# Mutating a helical minibinder, round by round

Our target was a protein from Eubacteriales containing a formylmethanofuran dehydrogenase subunit E domain.

Target sequence: MGQFIRVKDRDTVLEISYEDMIKYHGRFNIGGVALAFKALELGFQRTVPPGEIPERNKISFVSALGESATGVVDAVEMATRAVSRGAMSTDMDFGRDVNAPSNPDGGKFYFEVTYDGKKIGLSVKAGLIPEEFTGLLTIAMSRHLNWEEMQRLQEVKEEIATLVMSKEAEELFDIHQL

Starting binder, 64 residues: MTIEEIAEEAKPYLDDATKKFLRKYIKKYREAKERGDEIKMKDVRELVEALRKYLEMRQEEKNQ

The predicted pose of the binder on its target:
């Protein structure tokens, strides 16, 4: 059995798996897909009343990684349709004052989940994002990666996704009451 | 280590495009320091350190 979250779309309960998100996004930014899955899982746990399944159209999301983190954007859209409903923000400024890992483009590994007015922030814990990822990404912002560098970056993204999916969501994030 | 010392240790491994990017990051660090933005200072320091460690690892692999 794969890992999944549940949302209610009108009267229909949808089970949305990590694998379903991959079918929507592909694997290019797989680390972001995994992080978004865990962020939604923990976000629902902390914002949705116990025993309830969140209504799909009441979910909003912020990704401080910015619009280039398409694995996060696609995973959230697939699960919640938040992008289509105008309920998704990729404004990096949400992460400006958060102590979280950062990308060379200014993005922060920080997310917000809102359900029906209740909101939490989730920042990725220090040490989870490998320095190899950050170093390769810095080079990619300076010049085109060669084939070996591109292959290695993709391998590192896969390693991140595997690590993220191997952990409980509480091991991945610091929780910020908003 | 200061951000300048970290950058100096990376210097032997850098190409011209990456040197320009690193100089931009040193400037960002100094601007953050002037305004007391401790979180931004930490962010930039960690990015420069990650680059240095990656370049050293890559050089060690070439030497094997």

The site combined a helical face of the target, running from Glu131 to Ser142 and including Thr138 and Ile139, with a loop stretch from Asp97 to Pro104. The target's Lys108 and Arg143 added positive charges. The binder met this surface mainly with its third helix, along with part of its second helix and the preceding loop.

All structures and effects here came from computation, and none from experiment. Each round mutated the best design so far.

## 1. T18K, F21W and D43E

With T18K, F21W and D43E, predicted affinity fell sharply, and no reliable binding pose emerged. On the binder, Thr18 had grazed the target's Ser142, Phe21 had rested on Pro104, Thr138 and Met141, and Asp43 had formed a salt bridge with Lys108. Every replacement was larger, so crowding was a possible cause.

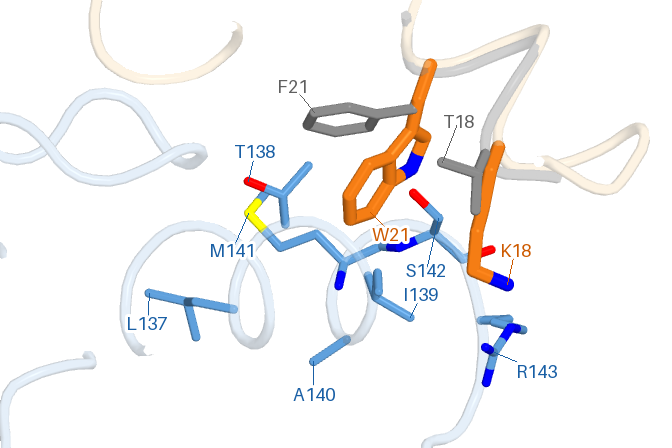
F21W and T18K near target Thr138, Met141 and Ser142, overlaid on the earlier pose, with old side chains gray, new ones orange and target residues blue. Each close-up shows one of several predicted models, with close polar atoms joined by dashes; a bond that most other predictions lack is treated as absent in the text.

## 2. F21N and K53R

F21N and K53R left predicted affinity about level. The binder's Asn21 gave up the ring's nonpolar packing but hydrogen-bonded to the target's Ser142, perhaps in compensation. In helix 3, Arg53 preserved lysine's positive charge and its salt bridge to the target's Glu131. We kept the starting design.

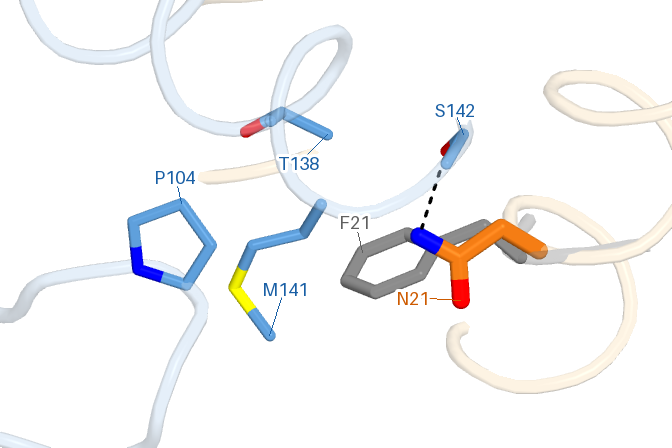
F21N beside target Pro104, Thr138, Met141 and Ser142.

## 3. I39R, D43I and L47N

Next came I39R, D43I and L47N, and predicted affinity plunged. These helix 3 positions had lined the target's loop, with Ile39 against Asp97 and Val98, Asp43 against Ser102 and Lys108, and Leu47 against Asn103 and Pro104. Two nonpolar side chains became polar and an acid disappeared, plausibly undoing that match. The variant could not be placed with confidence.

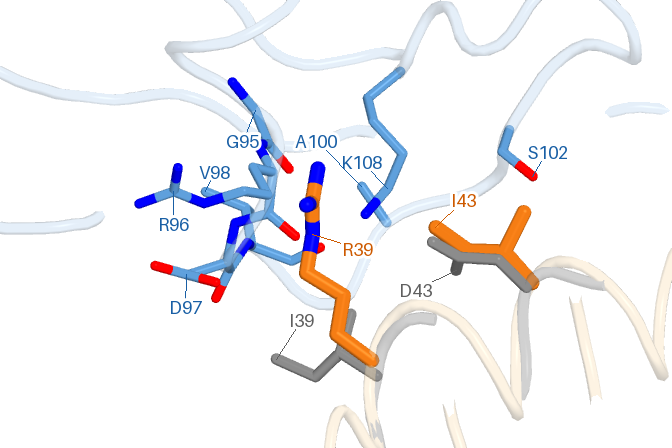
I39R and D43I, overlaid on the earlier pose, near target Asp97, Val98, Ser102 and Lys108.

## 4. K11A, Y25L and K53R

Predicted affinity rose with K11A, Y25L and K53R. Position 11, in the binder's first helix, had no lasting target contact before or after. In helix 2, Leu25 lost the tyrosine's packing and backbone hydrogen bond with the target's Pro104, while Arg53 maintained the bridge to Glu131. The contacts did not explain the gain. All three mutations were carried forward.

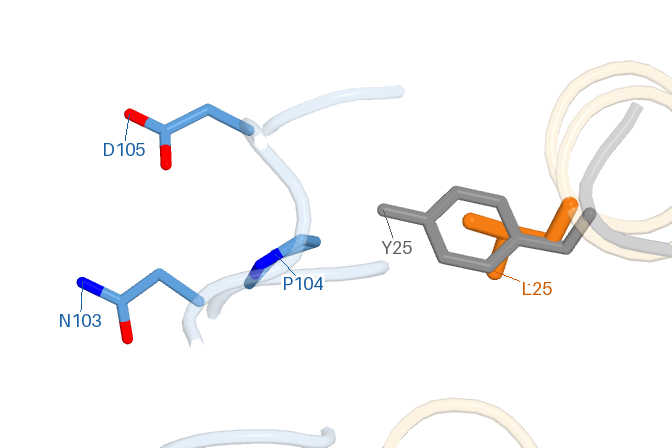
Y25L beside target Asn103, Pro104 and Asp105.

## 5. Y13L, T18V and E60K

Y13L, T18V and E60K lowered predicted affinity. The binder's Val18, lacking threonine's hydroxyl, still touched the target's Ser142 and also reached Ile139. Loop position 13 and helix 3 position 60 made no steady target contact in either form. Elsewhere, the binder's Leu51 gained contact with Thr138 and its Ile39 left Val98, giving no clear explanation.

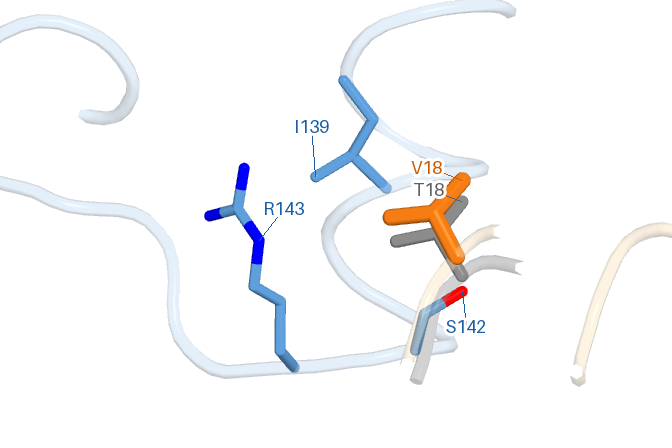
T18V beside target Ile139, Ser142 and Arg143.

## 6. K42S and Y54N

After K42S and Y54N, predicted affinity dropped steeply, leaving no dependable pose. In helix 3, Lys42 had hydrogen-bonded to the target's Asn99, and Tyr54 had spread across Glu132, Gly135, Leu136 and Ile139. Serine probably lacked the reach for the first role, and asparagine the broad surface for the second.

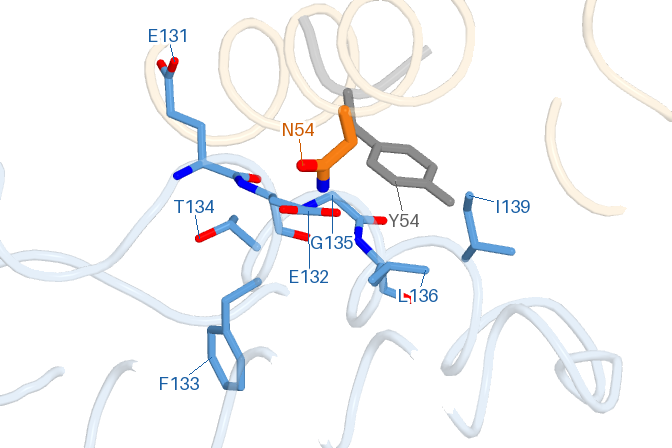
Y54N, overlaid on the earlier pose, near target Glu132, Gly135, Leu136 and Ile139.

## 7. I39K and Y54F

I39K with Y54F brought a large fall in predicted affinity. The binder's Phe54 covered the same target residues as tyrosine had. Its Lys39 stayed against Asp97 and hydrogen-bonded to that residue's backbone, but lost Val98, and other helix 3 contacts shifted. Either the lost nonpolar contact or the missing tyrosine hydroxyl might have mattered.

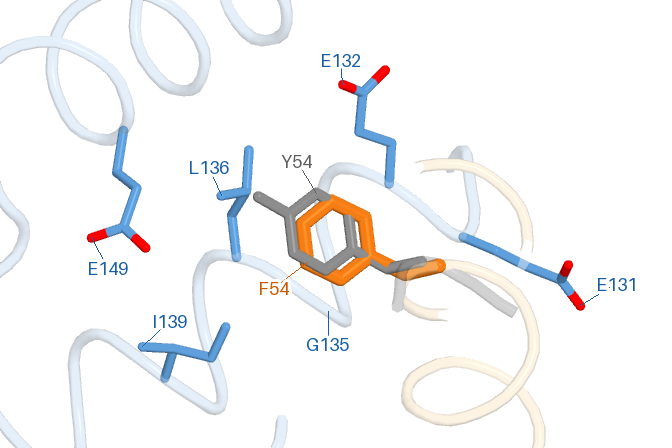
Y54F among target Glu132, Gly135, Leu136 and Ile139.

## 8. A17P, F21N and E49R

Predicted affinity fell heavily with A17P, F21N and E49R, and the pose became uncertain. The binder's Ala17 had brushed the target's Ser142 and Arg143, while its Glu49 had no regular partner on the target. Since F21N had been tolerated in round 2, suspicion fell on proline distorting helix 2 or on the charge reversal in helix 3.

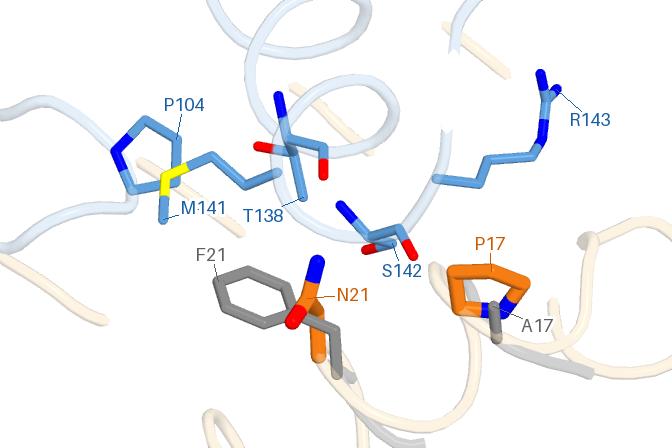
F21N and A17P, overlaid on the earlier pose, near target Pro104, Met141, Ser142 and Arg143.

## 9. K42R, L47Y and L51W

The combination K42R, L47Y and L51W cut predicted affinity severely. The binder's Lys42 had bonded to the target's Asn99, its Leu47 had sat on Asn103 and Pro104, and its Leu51 on Gly135 and Ile139. No credible pose remained, perhaps because bulky rings could not fit where the leucines had.

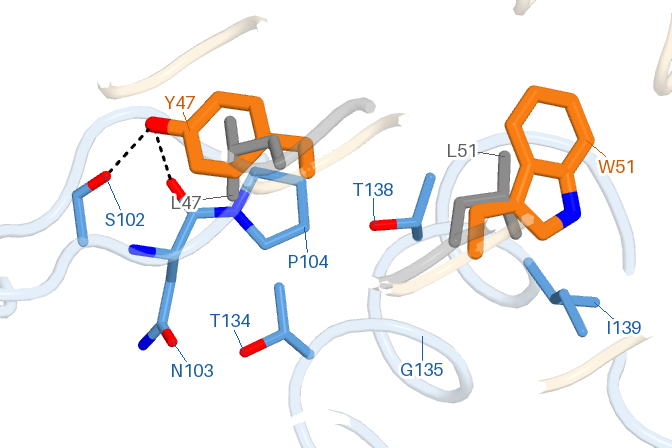
L47Y and L51W near target Asn103, Pro104, Gly135 and Ile139.

## 10. D43L and R53I

D43L and R53I sent predicted affinity far down, with no trustworthy pose. The binder's Asp43 had paired with the target's Lys108, and its Arg53 with Glu131. Nonpolar replacements could make neither salt bridge and may have left those target charges covered without partners.

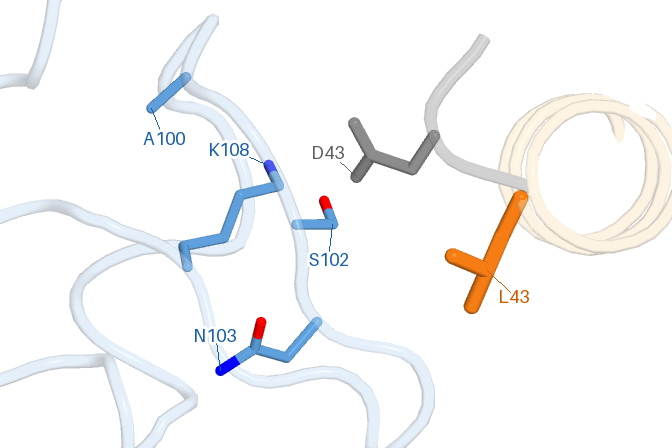
D43L near target Ser102, Asn103 and Lys108.

## 11. F21G and A50H

A large loss of predicted affinity followed F21G and A50H. The binder's His50 kept alanine's contacts with the target's Glu131 and Thr134 and added a hydrogen bond to Glu131, while its Asp37 found a salt bridge with Arg96. Gly21, however, only skimmed Ser142, and packing was lost elsewhere. Glycine may have loosened helix 2, or histidine may have crowded the interface.

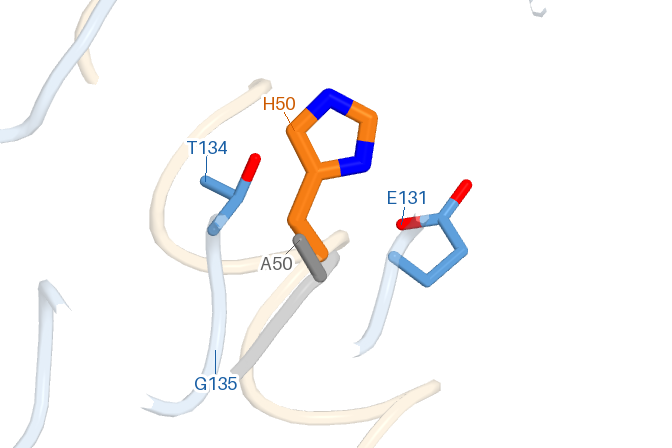
A50H beside target Glu131, Thr134 and Gly135.

## 12. I39K and Y54D

With I39K and Y54D, predicted affinity fell a long way, and no convincing pose was found. Lysine again replaced the isoleucine that had touched the target's Asp97 and Val98. The binder's Asp54 removed the ring from Leu136 and Ile139 and would have brought an acid near Glu132, a likely mismatch.

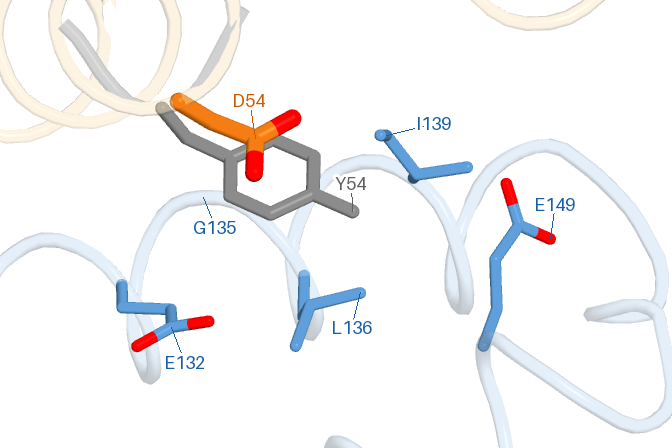
Y54D, overlaid on the earlier pose, near target Glu132, Leu136, Ile139 and Glu149.

## 13. D15I and T18V

D15I and T18V reduced predicted affinity greatly. The binder's loop residue Asp15 had formed a salt bridge with the target's Arg143, which Ile15 hardly reached. Val18 made only glancing contact with Ser142. The lost bridge was the likelier cause, since T18V had accompanied a smaller loss in round 5.

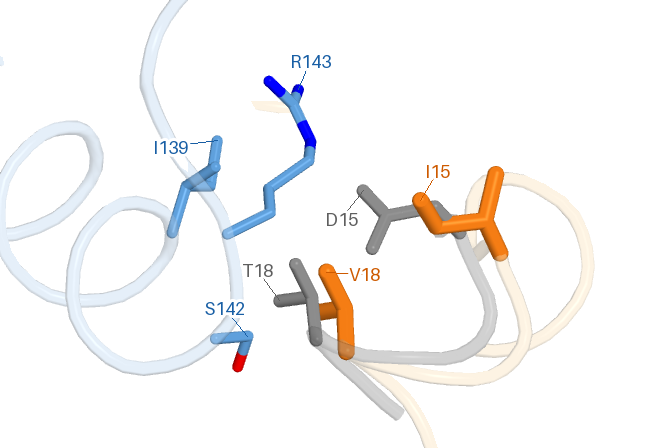
T18V and D15I near target Ile139, Ser142 and Arg143.

## 14. I26V and L55V

I26V and L55V raised predicted affinity. Each trimmed a nonpolar side chain, in helices 2 and 3 respectively, and neither position steadily touched the target before or after. The binder's Tyr54 lost contact with the target's Gly135, which did not account for the rise. A subtle resettling of the helices was one possibility. Both mutations were carried forward.

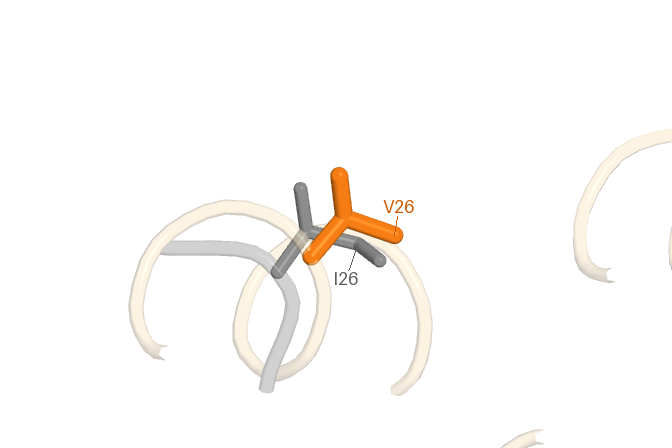
I26V, with no target residue close enough to be drawn.

## 15. A50D, L51Q and R58A

Predicted affinity tumbled with A50D, L51Q and R58A, and the binder adopted a different pose. Its Ala50 had sat against the target's Glu131 and Thr134, Leu51 against Thr138 and Ile139, and Arg58 had bridged to Glu148. Now Asp50 lay near the target's like-charged Asp20, while Gln51 and Ala58 merely brushed Arg81 and Thr12. Adding an acid and removing a base probably suited the original, glutamate-rich face poorly.

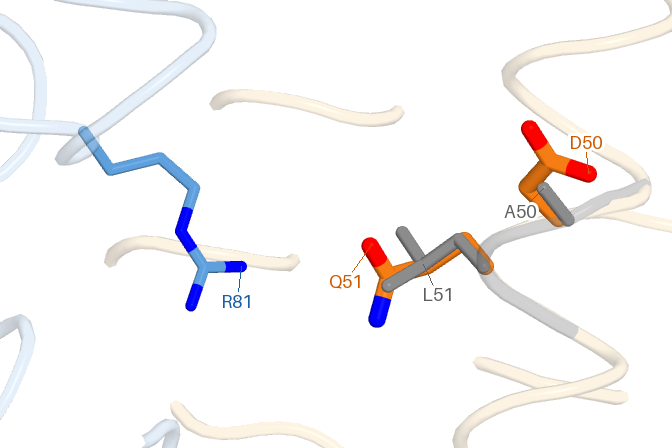
A50D and L51Q with target Arg81, the old binder overlaid on the new pose.

## 16. T18V and F21N

Pairing T18V with F21N made little difference to predicted affinity. The binder's Val18 kept contact with the target's Ile139 and added Ser142. Asn21 again traded packing on Pro104, Thr138 and Met141 for a hydrogen bond to Ser142, suggesting that the ring was replaceable. Neither mutation was retained.

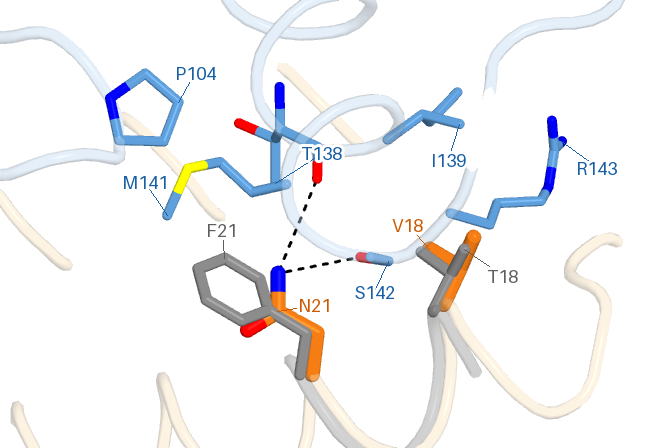
F21N and T18V near target Pro104, Thr138, Ile139, Met141 and Ser142.

## 17. T18N, F21V and R53H

T18N, F21V and R53H produced a steep fall in predicted affinity. The binder's Asn18 stayed on the target's Ile139 and hydrogen-bonded to Ser142, but Val21 touched only Ser142, abandoning the ring's patch. His53 still lay against Glu131 without the salt bridge, as might be expected of a shorter, mostly neutral side chain. Either loss could have contributed.

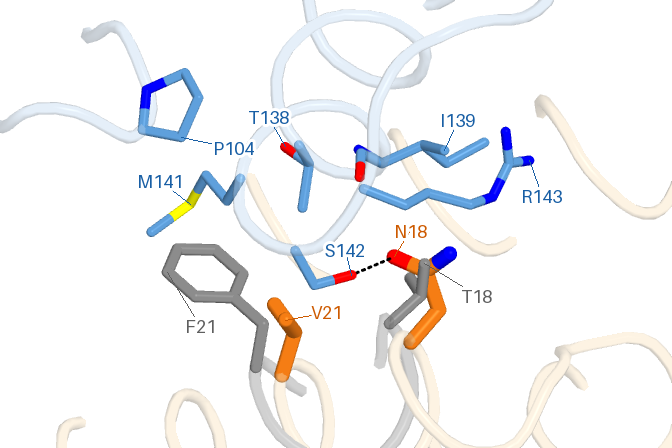
F21V and T18N near target Pro104, Thr138, Ile139, Met141 and Ser142.

## What this target wants from a binder

The best design came from round 14 and carried K11A, Y25L, I26V, K53R and L55V. Its predicted affinity was higher than the starting design's, and its interface was modelled with confidence.

Final sequence: MTIEEIAEEAAPYLDDATKKFLRKLVKKYREAKERGDEIKMKDVRELVEALRRYVEMRQEEKNQ

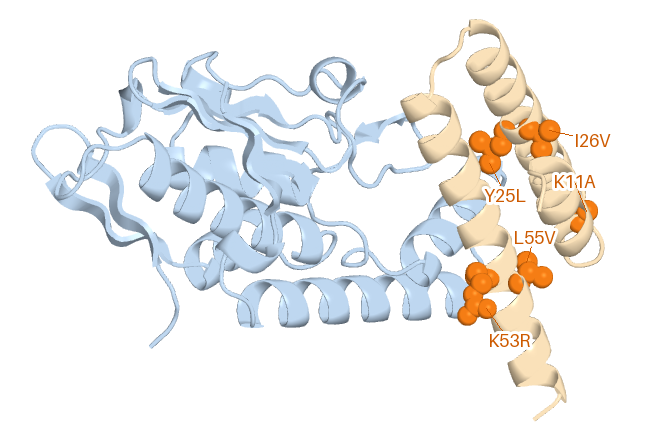
The whole final complex, with the target pale blue, the binder pale orange and side chains that differ from the start as orange spheres.

The predictions favored a third helix with moderately sized nonpolar side chains: Ile39 on the target's Val98, Leu47 on Pro104, and Leu51 on Thr138 and Ile139. Alongside them sat a small Ala50 against Thr134, Tyr54 across Leu136 and Ile139, and Met57 against Glu132. On helix 2, position 21 accepted either phenylalanine for packing or asparagine for a hydrogen bond to the target's Ser142.

They also favored matched charges, with binder acids at 15 and 43 facing the target's Arg143 and Lys108, and binder bases at 53 and 58 facing Glu131 and Glu148. The binder's Lys42 supplied a hydrogen bond to Asn99.

The changes to avoid, judging by the predictions, were breaking those charge pairs, making helix 3's packing residues polar or much bulkier, and putting proline or glycine into helix 2. Because mutations always came in groups, these remained inferences about individual positions. Both predicted gains involved positions with no steady target contact afterward, so residues outside the interface also deserved attention.